# Reading a minibinder's interface with a beta/gamma crystallin

The target was a beta/gamma crystallin 'Greek key' domain-containing protein from jawed vertebrates: MAKIIFYEDRNFQGRHYECSNDCADLSPYFSRCNSMRYRGGNYRMKIYERPDFGGQMMEFMDDCPSVYDRFRYRDIHSCHVMDGYWTFYEHPNYRGRQYFMRPGEYKRYSDWGGFNSTIGSFRRMRDF

The starting design was an 89-residue minibinder: GWKERLKRIIKFVMELIPLFLKFKIAIQEINSLSDNTIRLKVLIDSEKLLKDLLKELSKVAKKFGYKYKIAKNELKPGRPGKVEIELIR

In the starting model, the binder's first helix lay against a largely hydrophobic target surface that included I4, F6, L26 and M36. Its first strand ran past target F12 and Y38, while its second strand and nearby loops reached target Y85, F100, R102 and M125.

The structures were predicted, and every binding outcome was inferred from them rather than measured. Each mutant was made from, and compared with, the best design so far, called the template.

## The first strand and the helix

Q to F at position 28, with V to I at position 42, likely made a far better binder. Binder Q28 had only grazed target R126 and D127. In a shifted pose, F28 settled against target M36 and Y38, and its backbone hydrogen-bonded to Y38 and R39. Binder I42, in the second strand, just brushed target F128. Burial of the new ring is a plausible explanation, though the substitutions were not separated. Both entered the template.

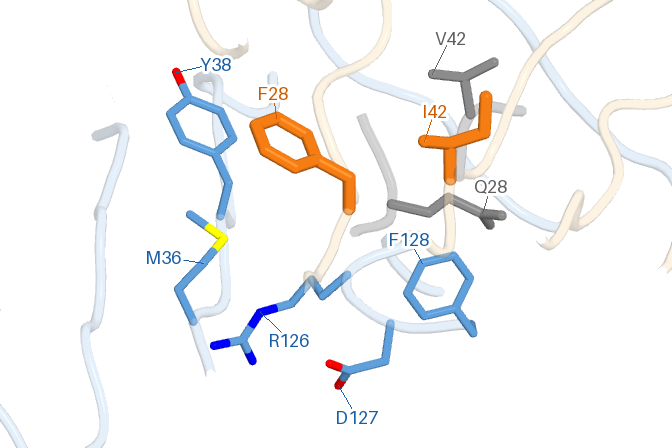
Q to F at 28 and V to I at 42, with old side chains gray, new ones orange, and target residues including M36, Y38 and F128 blue. Here and below, any dashes link polar atoms that lie close in one sampled model; only those that persist from model to model count as bonds in the text.

For I to L at position 9, predicted affinity stayed level. Leucine at this helix position rested against target C33, which isoleucine had hardly reached, but the closer fit brought no clear advantage. The template kept isoleucine.

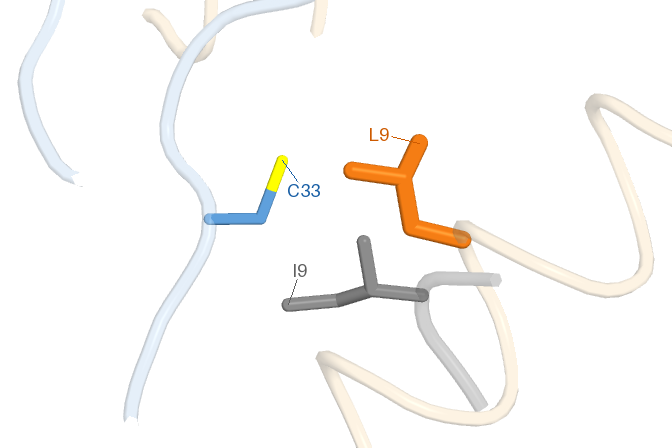
I to L at 9, beside target C33.

## The loops and strands around the target's tail

With I to H at position 27, the binding outlook was likely negative. The loop isoleucine had touched target R39 and the tail residues R126, D127 and F128. Histidine kept R39 and reached target Y43 but left the tail, suggesting that a polar ring suited this spot less well.

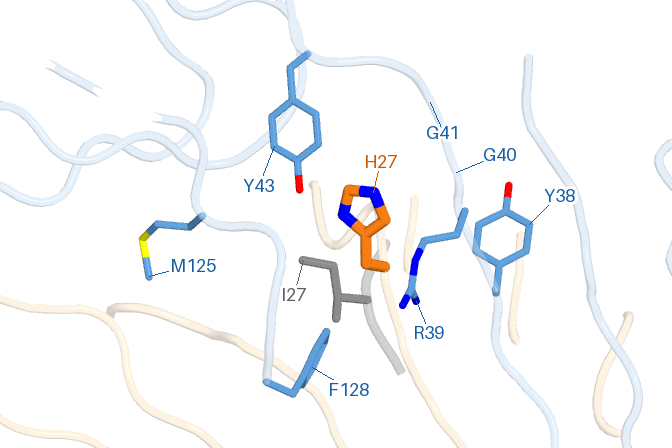
I to H at 27, near target R39, Y43 and F128.

The mutant with P to V at position 80 probably bound as strongly as the template, which stayed unchanged. This loop residue kept target M125 and exchanged F100 for Y85, so either small nonpolar side chain seemed adequate.

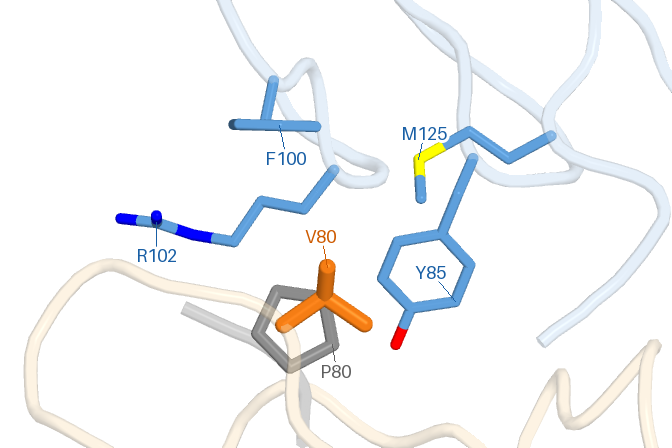
P to V at 80, among target Y85, F100, R102 and M125.

F to I at position 28, with K to L at position 82, likely made a far poorer binder. Binder F28 had lain against target M36 and Y38, and binder K82, in the fourth strand, against target F128. The mutant could not be placed reliably on the target, leaving no new contacts to interpret.

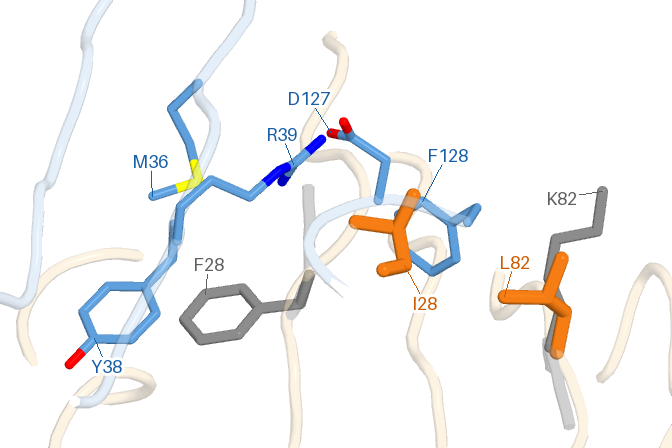
F to I at 28 and K to L at 82, laid onto the template's pose near target M36, Y38 and F128.

For K to Y at position 82, predicted affinity fell. Tyrosine touched target F128, as lysine had, but elsewhere binder E29 lost its salt bridge to target R39. A rigid ring may have fitted less easily than a flexible lysine.

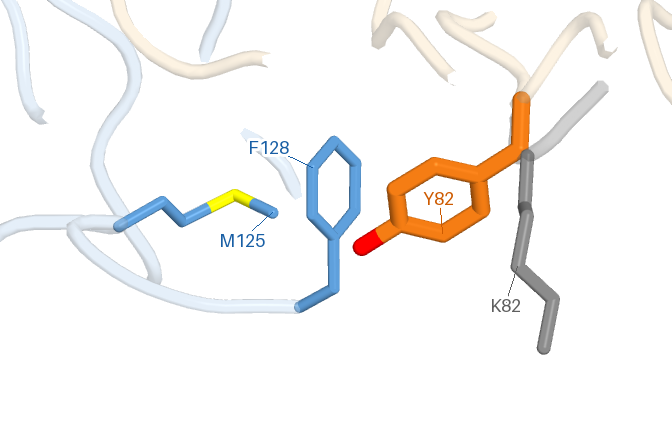
K to Y at 82, beside target M125 and F128.

With A to R at position 26 and D to N at position 45, both in loops, the binding outlook was likely negative. Binder residue 26 traded a backbone hydrogen bond with target G40 for contacts with G41 and N42. Binder N45 kept target Y85 but lost both packing and a salt bridge with R102. Either substitution could have been responsible.

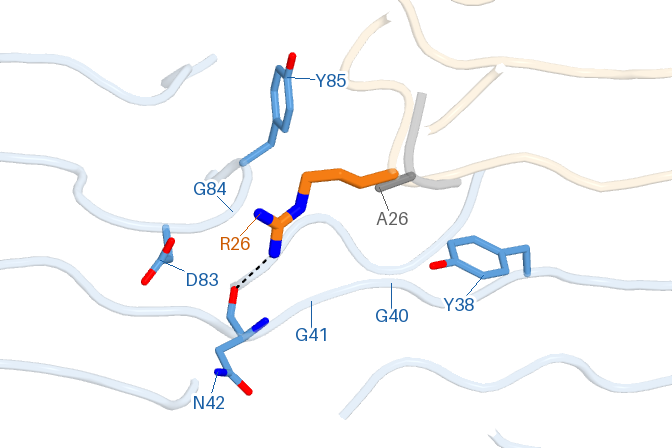
A to R at 26, near target G40, G41 and N42.

## Along the first strand

The mutant with E to R at position 29 probably bound far less strongly. Glutamate had formed salt bridges with target R37 and R39. Arginine still touched target F12 and F128, but it lost both bridges and put a positive charge near R37, apparently turning attraction into repulsion.

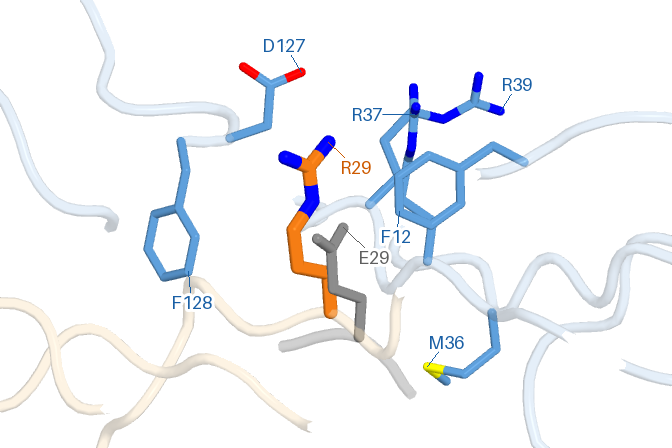
E to R at 29, among target F12, R37, R39 and F128.

F to I at position 28, on its own, likely made a poorer binder. Isoleucine kept the packing and backbone hydrogen bond with target Y38 but no longer reached M36, and binder E29 lost its bridge to target R39. The ring's reach seemed to matter. The milder decline also suggested that leucine at 82 had added to the earlier double mutant's loss.

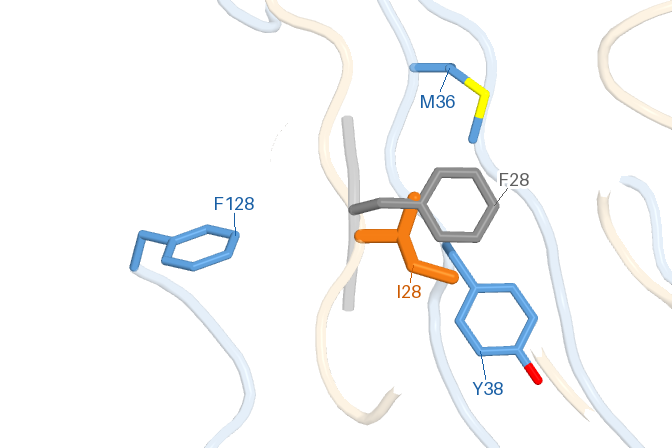
F to I at 28, beside target M36, Y38 and F128.

## The start of the helix and the outer loops

For W to E at position 2 with A to P at position 26, predicted affinity stayed level. Binder W2 had leaned on target S27 and S31, whereas glutamate only skimmed S31. Proline moved the loop's backbone hydrogen bond from target G40 to G41 and touched Y85. The effects may have been small or offsetting, and neither substitution was kept.

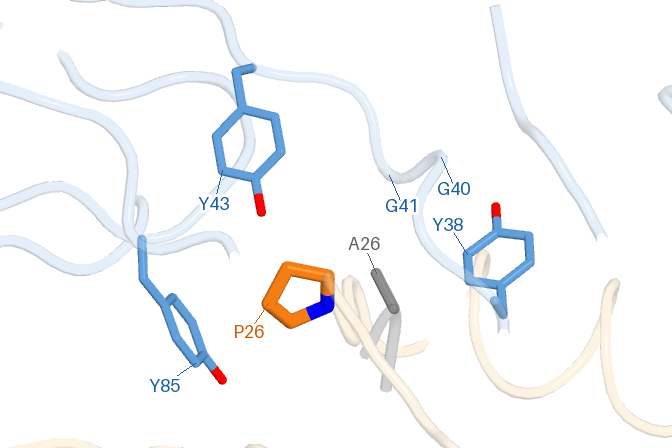
A to P at 26, near target G40, G41 and Y85.

With L to Y at position 6, the binding outlook was likely neutral. Tyrosine kept target R32 and lost S27. Further along the helix, binder I10 lost contacts while binder I17 gained others, perhaps an even trade. The template retained leucine.

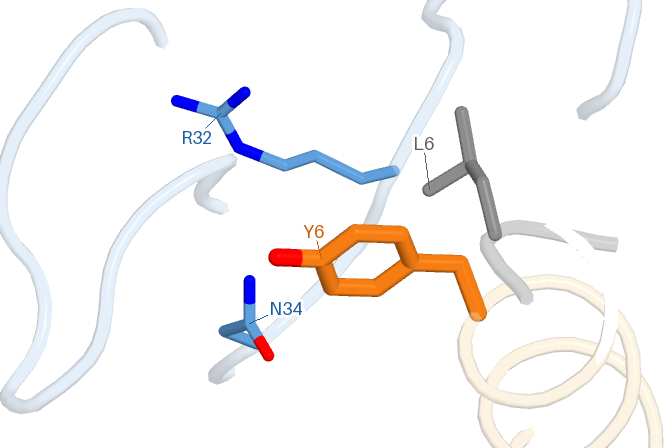
L to Y at 6, near target R32 and N34, with the old binder laid onto the new pose.

The mutant with P to V at position 80 and K to W at position 82 probably bound far less strongly. Valine touched target Y85 and F100, and tryptophan kept lysine's contact with F128. However, binder I27 lost target D127, and binder L43 lost target F128. Since valine alone had been neutral, the bulky tryptophan was the likelier cause, by itself or in combination.

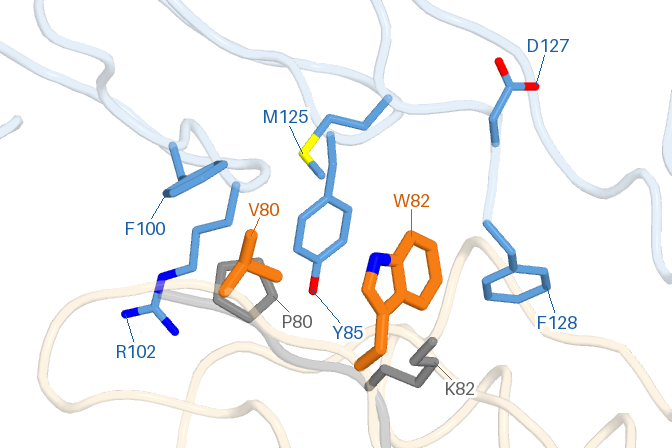
P to V at 80 and K to W at 82, near target Y85, F100, D127 and F128.

## The end of the first strand and the loop beside target Y85

L to R at position 33 likely made a better binder. Leucine had lain along target C33, N34 and S35, pairing its backbone with N34. Arginine instead used its backbone to hydrogen-bond to target R10, while binder L6 gained target F30 and binder A26 gained target G41. These contacts did not clearly explain the preference for arginine. This mutant became the template.

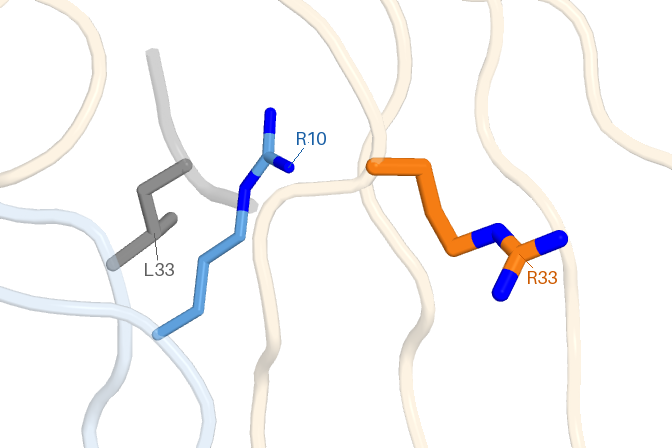
L to R at 33, beside target R10, with the old binder laid onto the new pose.

For I to L at position 9 with D to Y at position 45, predicted affinity rose. Leucine again met target C33. Tyrosine gave up aspartate's salt bridge with target R102 and one hydrogen bond to Y85, yet stayed against both residues. Its ring may have suited their flat aromatic and guanidinium groups. Leucine's earlier neutral result pointed toward tyrosine, though that result came from a different template. Both substitutions were carried forward.

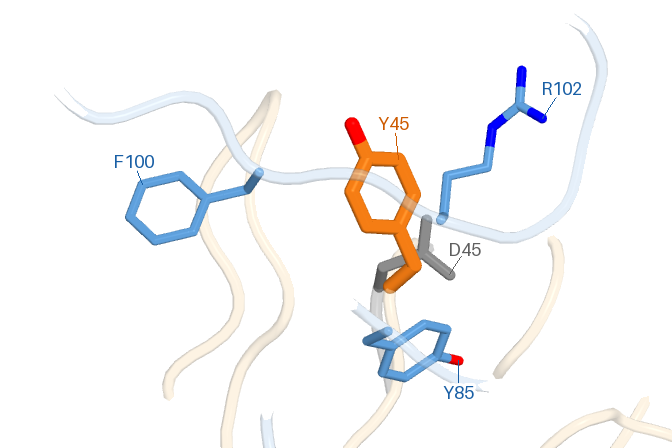
D to Y at 45, beside target Y85, F100 and R102.

## Back to the tail and the helix

With I to D at position 27 and K to F at position 41, the binding outlook was likely negative. Aspartate gained hydrogen bonds to target G40 and Y43 and a salt bridge with R126, but like histidine it lost D127 and F128. Binder residue 41, in the second strand, touched target F128 either way. Lost nonpolar packing at 27 could explain the result, although phenylalanine may have contributed.

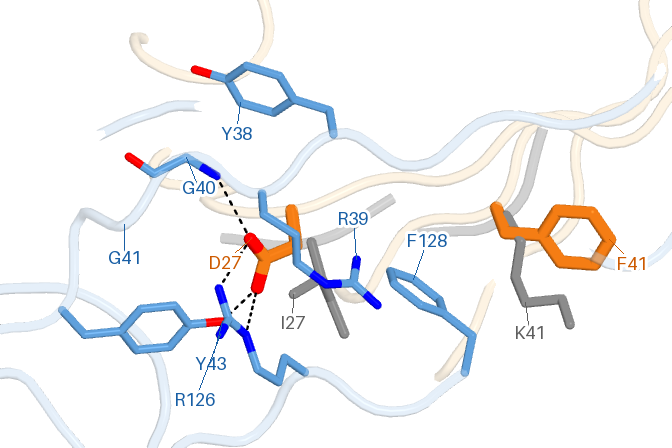
I to D at 27 and K to F at 41, near target R39, Y43, R126 and F128.

The mutant with L to F at position 6 and V to T at position 13 probably bound as strongly as the template. Phenylalanine added target R32 and C33 to leucine's contacts with S27 and F30. Threonine, shaped much like valine, kept target F6 and M36. Neither substitution was retained.

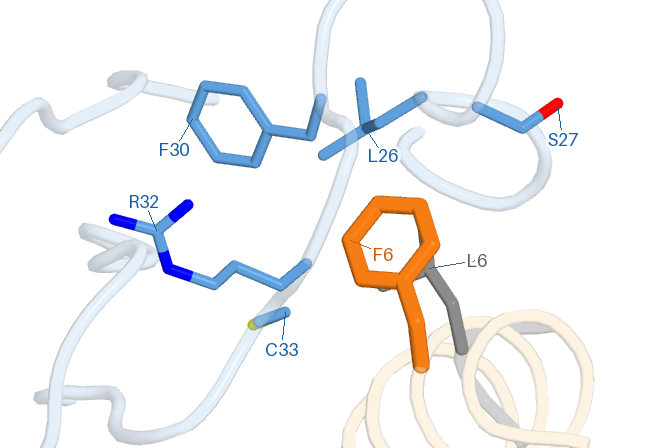
L to F at 6, among target S27, F30, R32 and C33.

## The whole interface

The best design carried L9, F28, R33, I42 and Y45, and was predicted to bind far better than the start.

Its sequence was: GWKERLKRLIKFVMELIPLFLKFKIAIFEINSRSDNTIRLKILIYSEKLLKDLLKELSKVAKKFGYKYKIAKNELKPGRPGKVEIELIR

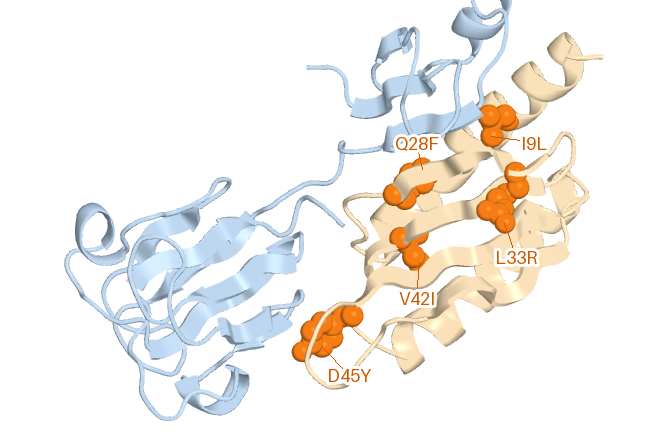
The final complex, with the target pale blue, the binder pale orange and side chains that differ from the start as orange spheres.

The predictions favored a binder whose first strand paired with the target backbone at N34, M36 and Y38. Three consecutive binder positions stood out: a hydrophobic isoleucine at 27 against the target's tail, an aromatic ring at 28 spanning target M36 and Y38, and an acidic side chain at 29 bridging target R37 and R39. Around them, the models preferred binder lysine at 82, arginine at 33, and tyrosine at 45 together with leucine at 9.

The binder's helix supplied a mostly hydrophobic face and tolerated the substitutions tried at 2, 6, 9 and 13, as did the loop at 80. The predictions argued against polar residues at 27, a smaller side chain at 28, a positive charge at 29, and aromatic or hydrophobic replacements for lysine at 82.